User: The target is an ANTAR domain-containing protein.

Target sequence: MQMNAELQRLRALAAMMANAETTLDVARRTLRECSAALLRTGEATLAEVSEATGLNQGELLDLLSRNHPGREPVWNKPRPGGLS

Starting minibinder sequence: LQELAEELGELVEEVIETIDSLPPSEKRRGFRRGERKIRRAIRRVERRLEREPESAEEARRQIILLSIRFRLLLSLNSLNNSAAVFAFFNPNA

The predicted pose of the binder on its target:
């Protein structure tokens, strides 16, 4: 397949646009995963994480409950301070 | 994990320096090799993240691992953008 210089420049611009979209996706994925991990430490509340991230509390609860389809959360251990 | 973060940061710096030192005729291949190295580092971190945490301490370690992965993903994206910029100005290379 022959490609001329103009088509190669357009391909490069499209790649730059795709890279910008990837940056947004990476940040969003990381924000969600870090939010869930912080909540699992028990060191921050849903309200605190929601205020810091802009994610609503329903979304945060959803992230905690859906690590993998069909899997239970790894946390089957009692909560600190009790036999729960 | 601090040692892992430092090791992987040095890997990214080495990738960048190697590519910067290449003549223009080898830059495209250099970018591809650099991308593969960074992707291998990302997979190494992701394999460690595959274990579900069983304690609050393990969850805290996951936050650190996620931070390392984030930096690597940003570095990869920056490298790919540099490759695209190079291709834009060197369409026949």
């Amino acid at each position: 397949m022959q490609m001329n210089a103009e088509l190669q420049r357009l391909r490069a611009l499209a790649a730059m646009m795709a890279n910008a979209e990837t940056t947004l996706d990476v940040a969003r994925r990381t924000l969600r995963e870090c939010s869930a991990a912080l909540l699992r430490t028990g060191e921050a509340t849903l309200a605190e994480v929601s205020e810091a991230t802009g994610l609503n509390q329903g979304e945060l609860l959803d992230l905690l409950s859906r690590n993998h389809p069909g899997r239970e959360p790894v946390w089957n251990k009692p909560r600190p301070g009790g036999l729960s | 994990l601090q040692e892992l973060a430092e090791e992987l940061g040095e890997l990214v710096e080495e990738v960048i320096e190697t590519i910067d030192s290449l003549p223009p005729s080898e830059k495209r291949r250099g970018f591809r090799r650099g991308e593969r190295k960074i992707r291998r580092a990302i997979r190494r971190v992701e394999r460690r993240l595959e274990r579900e945490p069983e304690s609050a301490e393990e969850a805290r370690r996951q936050i650190i691992l996620l931070s390392i992965r984030f930096r690597l993903l940003l570095s990869l994206n920056s490298l790919n953008n540099s490759a695209a910029v190079f291709a834009f100005f060197n369409p026949n290379a």

Reply: All structures and outcomes here are computed predictions, with no binding measurements behind them.

User: The first round changes the binder by I63→M, F70→L and A84→Q. What happens?

Reply: I63 rests against the target's A37 and L38, F70 against its V26, A27 and T30, and A84 against its M16. The variant ranks far lower than the starting design, which remains the baseline. It cannot be placed reliably on the target. Disturbing three nonpolar contact sites at once may be too much, though no single change can be blamed.

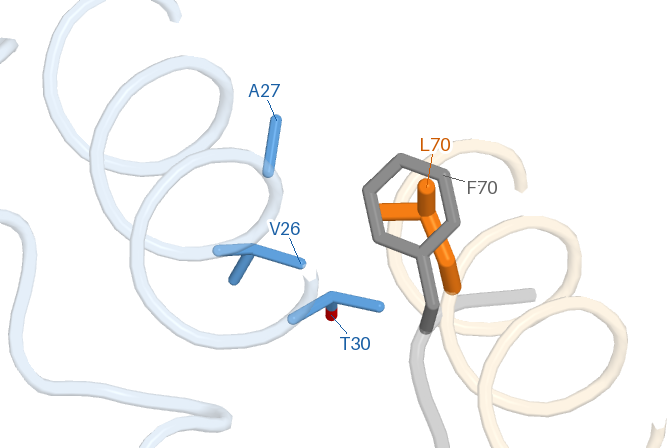
The binder's F70→L, with the old side chain in gray, the new one in orange and target residues V26, A27 and T30 in blue. Each close-up shows one of several predicted models, with close polar atoms joined by dashes; the description keeps to bonds found in a majority of the models.

User: What about I63→V with P91→N?

Reply: I63 meets the target's A37 and L38, while P91, in a loop, meets its A5 and R9. The pair is predicted to be very damaging, and the binding arrangement becomes uncertain. Valine's shorter reach or the loss of proline's rigid ring could be responsible.

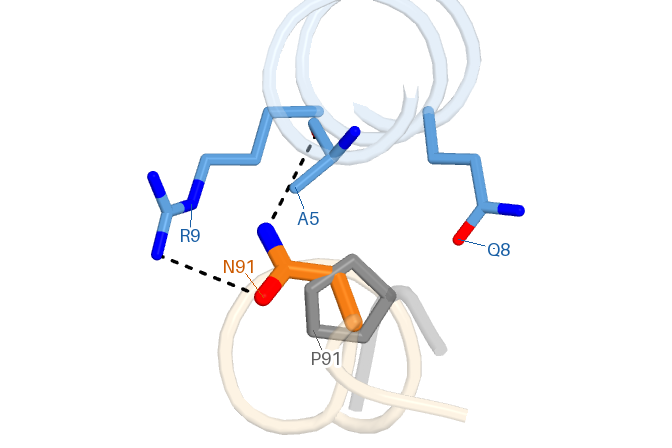
The binder's P91→N beside target residues A5, Q8 and R9.

User: How do A59→M, N77→L and N80→T fare?

Reply: All lie in the binder's third helix. A59 touches the target's R40 and W75, and N80 grazes its N19. N77 leans on target N19 and hydrogen-bonds to that residue's backbone and to T23. Binding is predicted to be much worse, with no dependable placement. Leucine's side chain cannot make those hydrogen bonds, which may contribute.

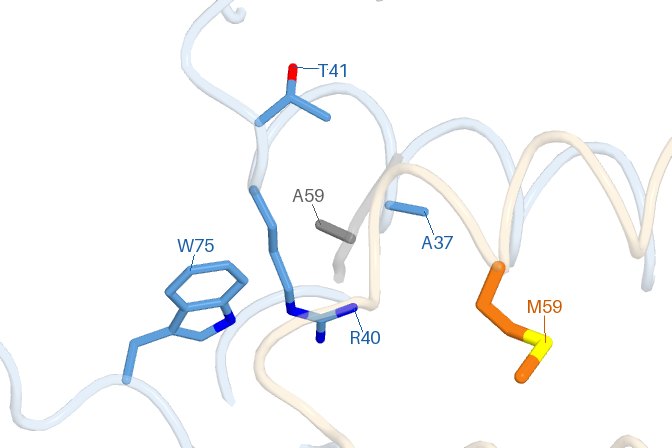
The binder's A59→M, overlaid on the baseline pose, with target residues A37, R40, T41 and W75.

User: And S55→T with F88→L?

Reply: S55, in a loop, only brushes the target's W75, whereas F88, late in the third helix, lies against its R9, L13 and M16. This variant ranks lower. T55 makes no lasting contact, L88 keeps target R9 and L13 but loses M16, and binder N77 no longer leans on target N19. Leucine may fill this patch less well than an aromatic ring.

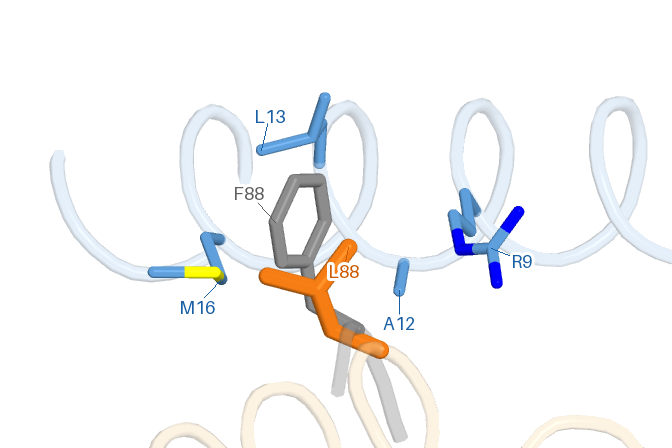
The binder's F88→L among target residues R9, A12, L13 and M16.

User: What comes of A59→K, R60→V and N77→S?

Reply: A59 sits against the target's R40 and W75, R60 touches its T41 and forms a salt bridge with its E43, and N77 hydrogen-bonds to its N19 and T23. The result is expected to be a much weaker binder, and no trustworthy complex emerges. Possible causes include a positive charge beside target R40, the missing salt bridge and serine's short reach.

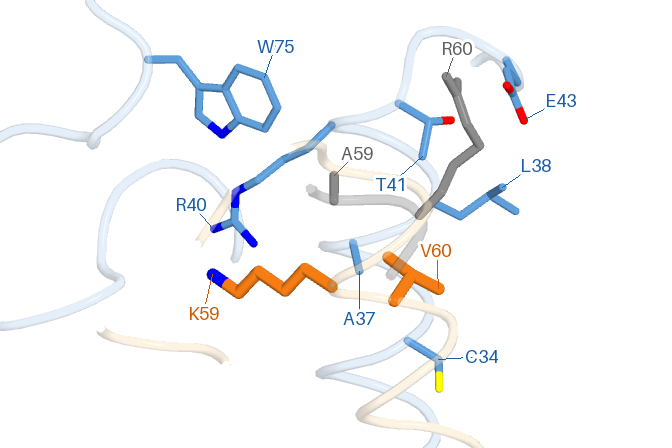
The binder's R60→V and A59→K, overlaid on the baseline pose, with target residues C34, A37, L38, R40, T41, E43 and W75.

User: Suppose N77→L comes with P53→K instead.

Reply: Loop residue P53 touches the target's W75, and N77 has its hydrogen bonds to target N19 and T23. The pair ranks far lower, and its position on the target is unresolved. Both rounds containing leucine at 77 fare badly, suggesting a preference for a polar group there, although neither isolates it.

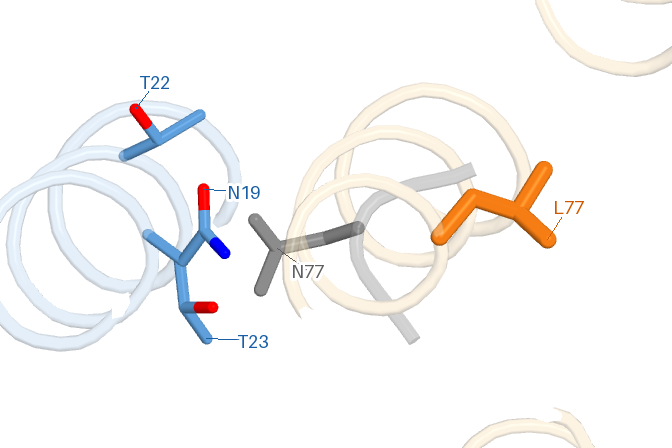
The binder's N77→L, overlaid on the baseline pose, with target residues N19, T22 and T23.

User: What do F88→W and P91→L do?

Reply: F88 covers the target's R9, L13 and M16, and P91 adjoins its A5 and R9. The changes are predicted to weaken binding, and the new contacts are too uncertain to describe. Tryptophan may be too bulky, or the loop may need proline's stiffness.

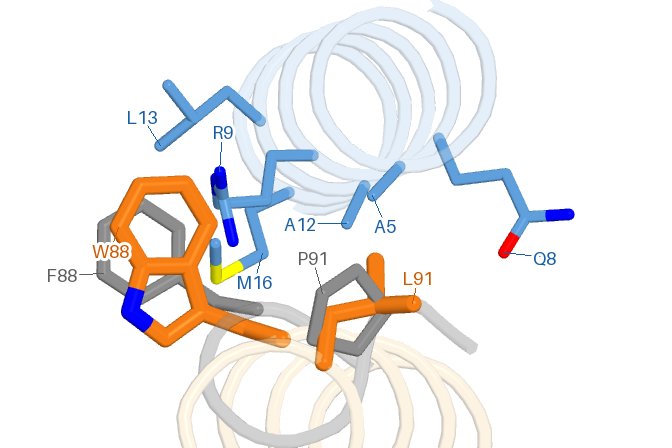
The binder's F88→W and P91→L with target residues A5, Q8, R9, A12, L13 and M16.

User: How about E52→R and A84→T?

Reply: E52 hydrogen-bonds from a loop to the target's H68, and A84 nestles against its M16. Together the changes are predicted to be severely damaging, leaving no reliable pose. The charge reversal could disrupt the histidine contact, or branched threonine could fit the helix and its neighbor less well than alanine.

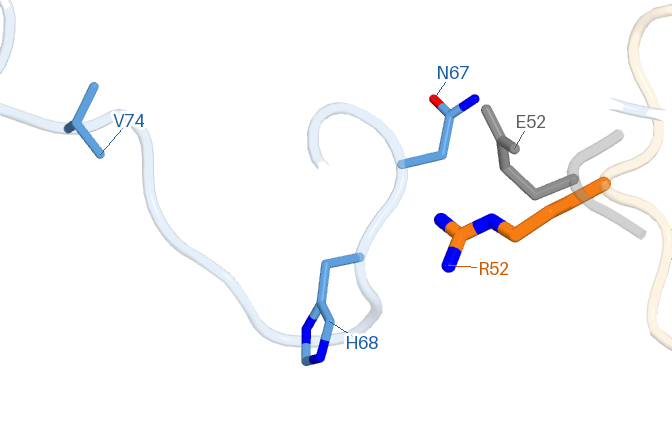
The binder's E52→R near target residues N67, H68 and V74.

User: What if S55→T is paired with N81→F?

Reply: Both original residues make only glancing contact, S55 with the target's W75 and N81 with its M16 and N19. The variant is predicted to bind worse. T55 has no steady partner, but F81 now presses against target M16 and N19, and binder N77 gains contact with target T22. These added contacts do not explain the decline.

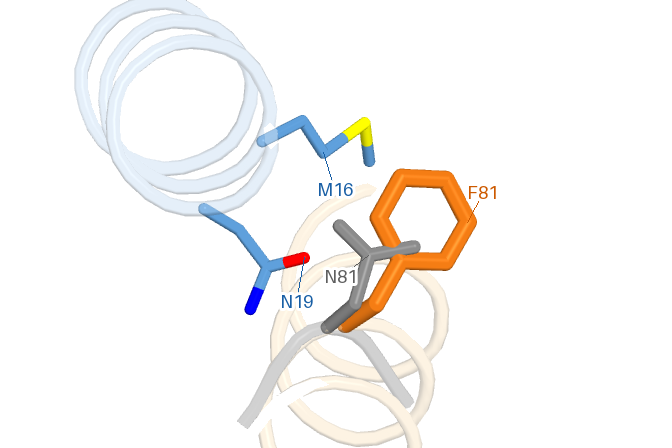
The binder's N81→F beside target residues M16 and N19.

User: And A56→M with L66→F?

Reply: In the third helix, A56 touches the target's T41, and L66 its E33 and C34. This pair ranks lower. M56 still meets T41, while F66 keeps both partners and adds target A37. The larger side chains may crowd an already close fit, though the contacts show no clear cause.

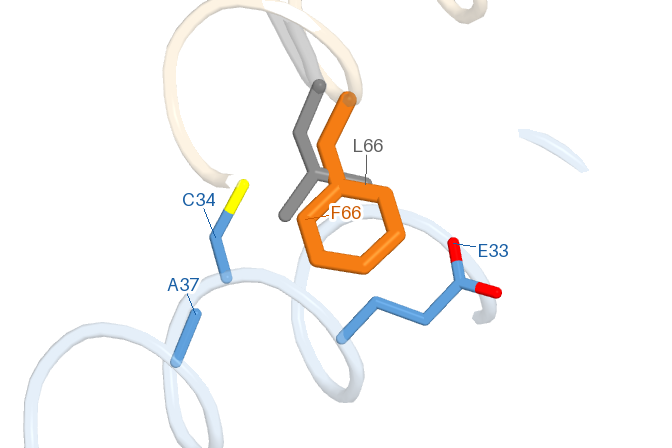
The binder's L66→F with target residues E33, C34 and A37.

User: What follows from E54→D, Q62→R and N77→Q?

Reply: Loop residue E54 skims the target's W75 and K77, Q62 has no regular partner, and binder N77 hydrogen-bonds to target N19 and T23. The combination is predicted to strengthen binding and becomes the baseline. D54 makes no steady contact, R62 reaches target A37, and Q77 rests on target T22 without the old hydrogen bonds. Those bonds therefore appear dispensable here. The longer side chains at 62 and 77 may fit better, but the credit cannot be divided.

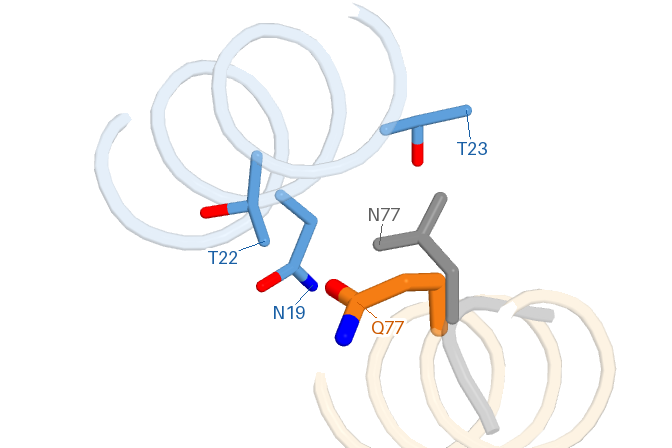
The binder's N77→Q with target residues N19, T22 and T23.

User: From that baseline, what about S25→A and A59→Q?

Reply: S25, in the second helix, has no stable contact with the target, and A59 now lies against target R40 and T41. The pair is predicted to be advantageous, so both changes are carried forward. A25 remains out of contact, Q59 rests on target R40, and binder R62 gains a salt bridge with target E33. That bridge may help, as may alanine's tendency to stabilize helices.

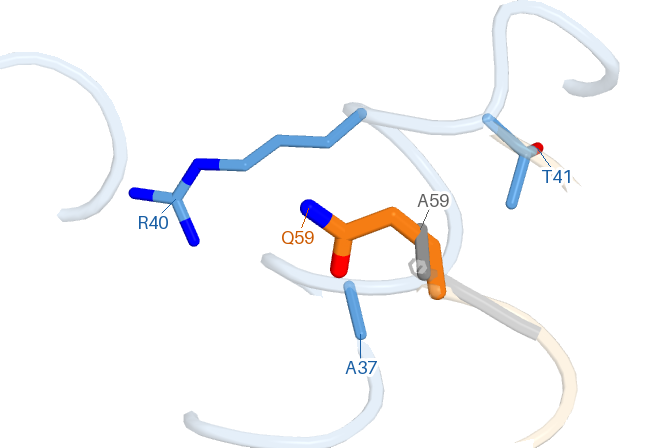
The binder's A59→Q beside target residues A37, R40 and T41.

User: How do A56→S and R60→Y compare?

Reply: A56 contacts the target's T41, and R60 pairs with its E43. These changes are predicted to be tolerated, ranking about level, and the baseline stays as it is. S56 keeps T41, while Y60 lies against target L38, T41 and E43 and hydrogen-bonds to E43. Those interactions may compensate for the lost salt bridge.

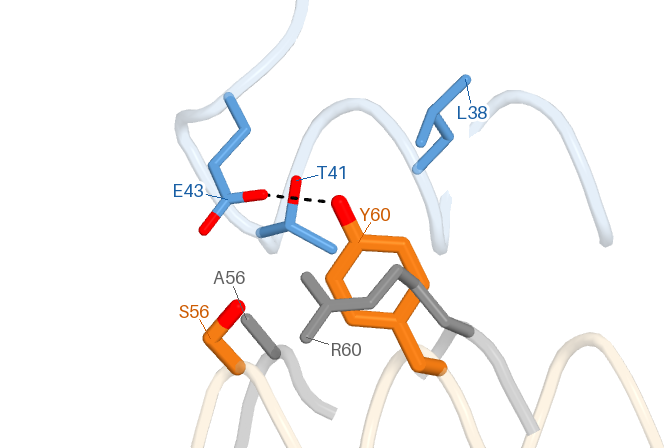
The binder's R60→Y and A56→S with target residues L38, T41 and E43.

User: What happens with Q59→D, Q77→Y and N92→T?

Reply: Q59 touches the target's R40, Q77 touches its T22, and N92 just reaches its A5. The variant ranks far lower. D59 forms salt bridges with target R40 and R71, Y77 spreads over target T22, T23 and V26, and T92 brushes target Q2 and Q8. Binder F88 also gains a backbone hydrogen bond to target R9. However, binder R62 loses its bridge to target E33, and P91 loses target R9. These losses may outweigh the gains.

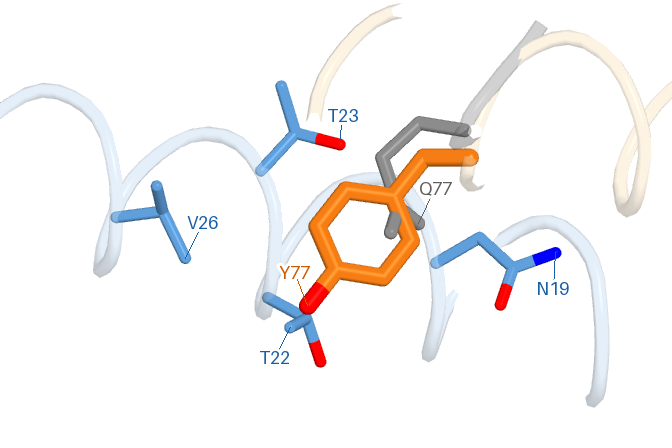
The binder's Q77→Y among target residues N19, T22, T23 and V26.

User: And I63→M with P91→T?

Reply: I63 sits on the target's A37 and L38, and P91 on its A5, Q8 and R9. Binding is predicted to weaken greatly. M63 keeps the same partners, and T91 drops target Q8 but hydrogen-bonds to R9. Elsewhere, binder R62 loses its bridge to target E33, and binder N81 its hydrogen bond to target N19. The helix may sit differently along the target, through either change.

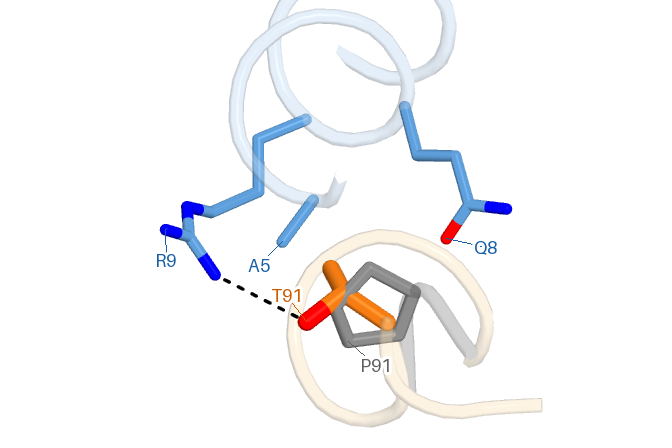
The binder's P91→T beside target residues A5, Q8 and R9.

User: What about L74→M, Q77→E and A87→R?

Reply: L74 lightly touches the target's T23, Q77 rests on its T22, and A87 grazes its A12. Predicted binding is about the same, so the baseline is kept. M74 settles against target T23 and V26, E77 retains T22, and R87 only skims target A12 and A15. Binder R62 loses its bridge to target E33, perhaps cancelling the extra packing.

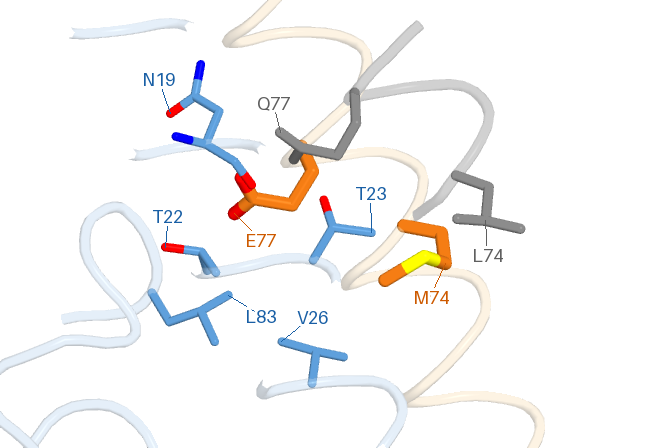
The binder's Q77→E and L74→M with target residues N19, T22, T23, V26 and L83.

User: How do R69→E and F88→H fare?

Reply: R69 forms a salt bridge with the target's E33, and F88 lies on its R9, A12 and L13. This is expected to be a far weaker binder, with no credible placement. Glutamate probably repels target E33, and histidine offers a smaller, more polar ring, so either could contribute.

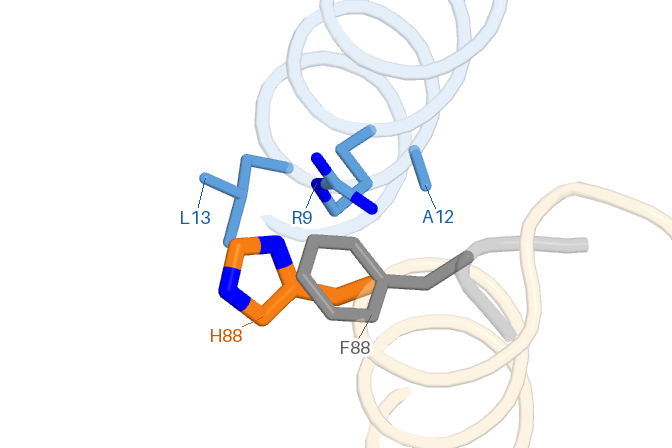
The binder's F88→H with target residues R9, A12 and L13.

User: What do L73→D and F88→Y do?

Reply: L73 touches the target's V26, and F88 its R9, A12 and L13. The variant ranks higher and becomes the baseline. D73 keeps V26 and adds a salt bridge with target R29, while Y88 retains phenylalanine's partners. Aspartate may help by balancing target R29, which lies close to the binder's similarly charged R69, although its effect is not separated from tyrosine's.

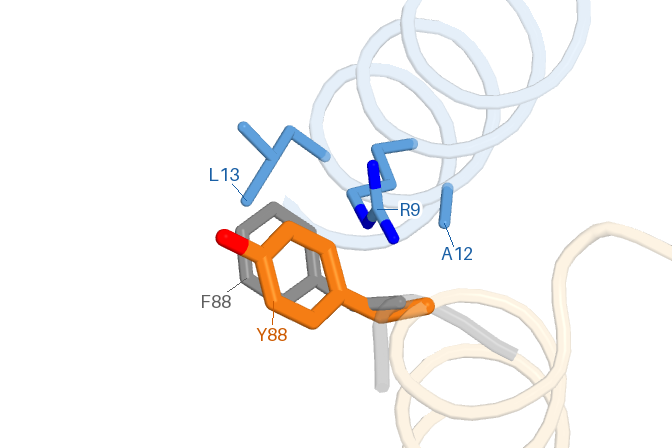
The binder's F88→Y with target residues R9, A12 and L13.

User: Which design is best overall, and what does this target want?

Reply: The best carries S25→A, E54→D, A59→Q, Q62→R, L73→D, N77→Q and F88→Y. It ranks far above the start, and its interface is predicted with confidence.

Final sequence: LQELAEELGELVEEVIETIDSLPPAEKRRGFRRGERKIRRAIRRVERRLEREPDSAEEQRRRIILLSIRFRLDLSLQSLNNSAAVFAYFNPNA

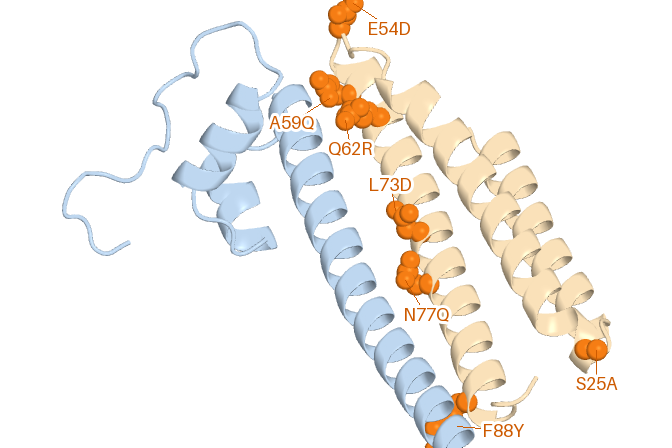
The whole final complex, with the target in pale blue, the binder in pale orange and side chains that differ from the start as orange spheres.

The predictions favor an interface carried by the binder's third helix, though every preference is inferred from combined changes. Its nonpolar contacts are I63 on target A37 and L38, L66 on target E33 and C34, F70 on target V26, A27 and T30, and A84 and V85 on target M16. They favor phenylalanine or tyrosine at binder position 88, against target R9, A12 and L13, followed by proline at 91.

Around these they favor complementary charges: binder R62 and R69 facing target E33, and binder E46 and D73 facing target R29. Binder position 60 can meet target E43 with arginine or tyrosine. A small side chain suits binder position 56, glutamine suits 59, glutamine or glutamate suits 77, and asparagine at 81 supplies a hydrogen bond to target N19.

They disfavor designs that reshape binder positions 63, 66, 70 or 84, replace P91, reverse the charge at 52 or 69, put leucine, serine or tyrosine at 77, or put leucine, tryptophan or histidine at 88. Extra local contact from a bulkier side chain is not in itself a sign of better predicted binding.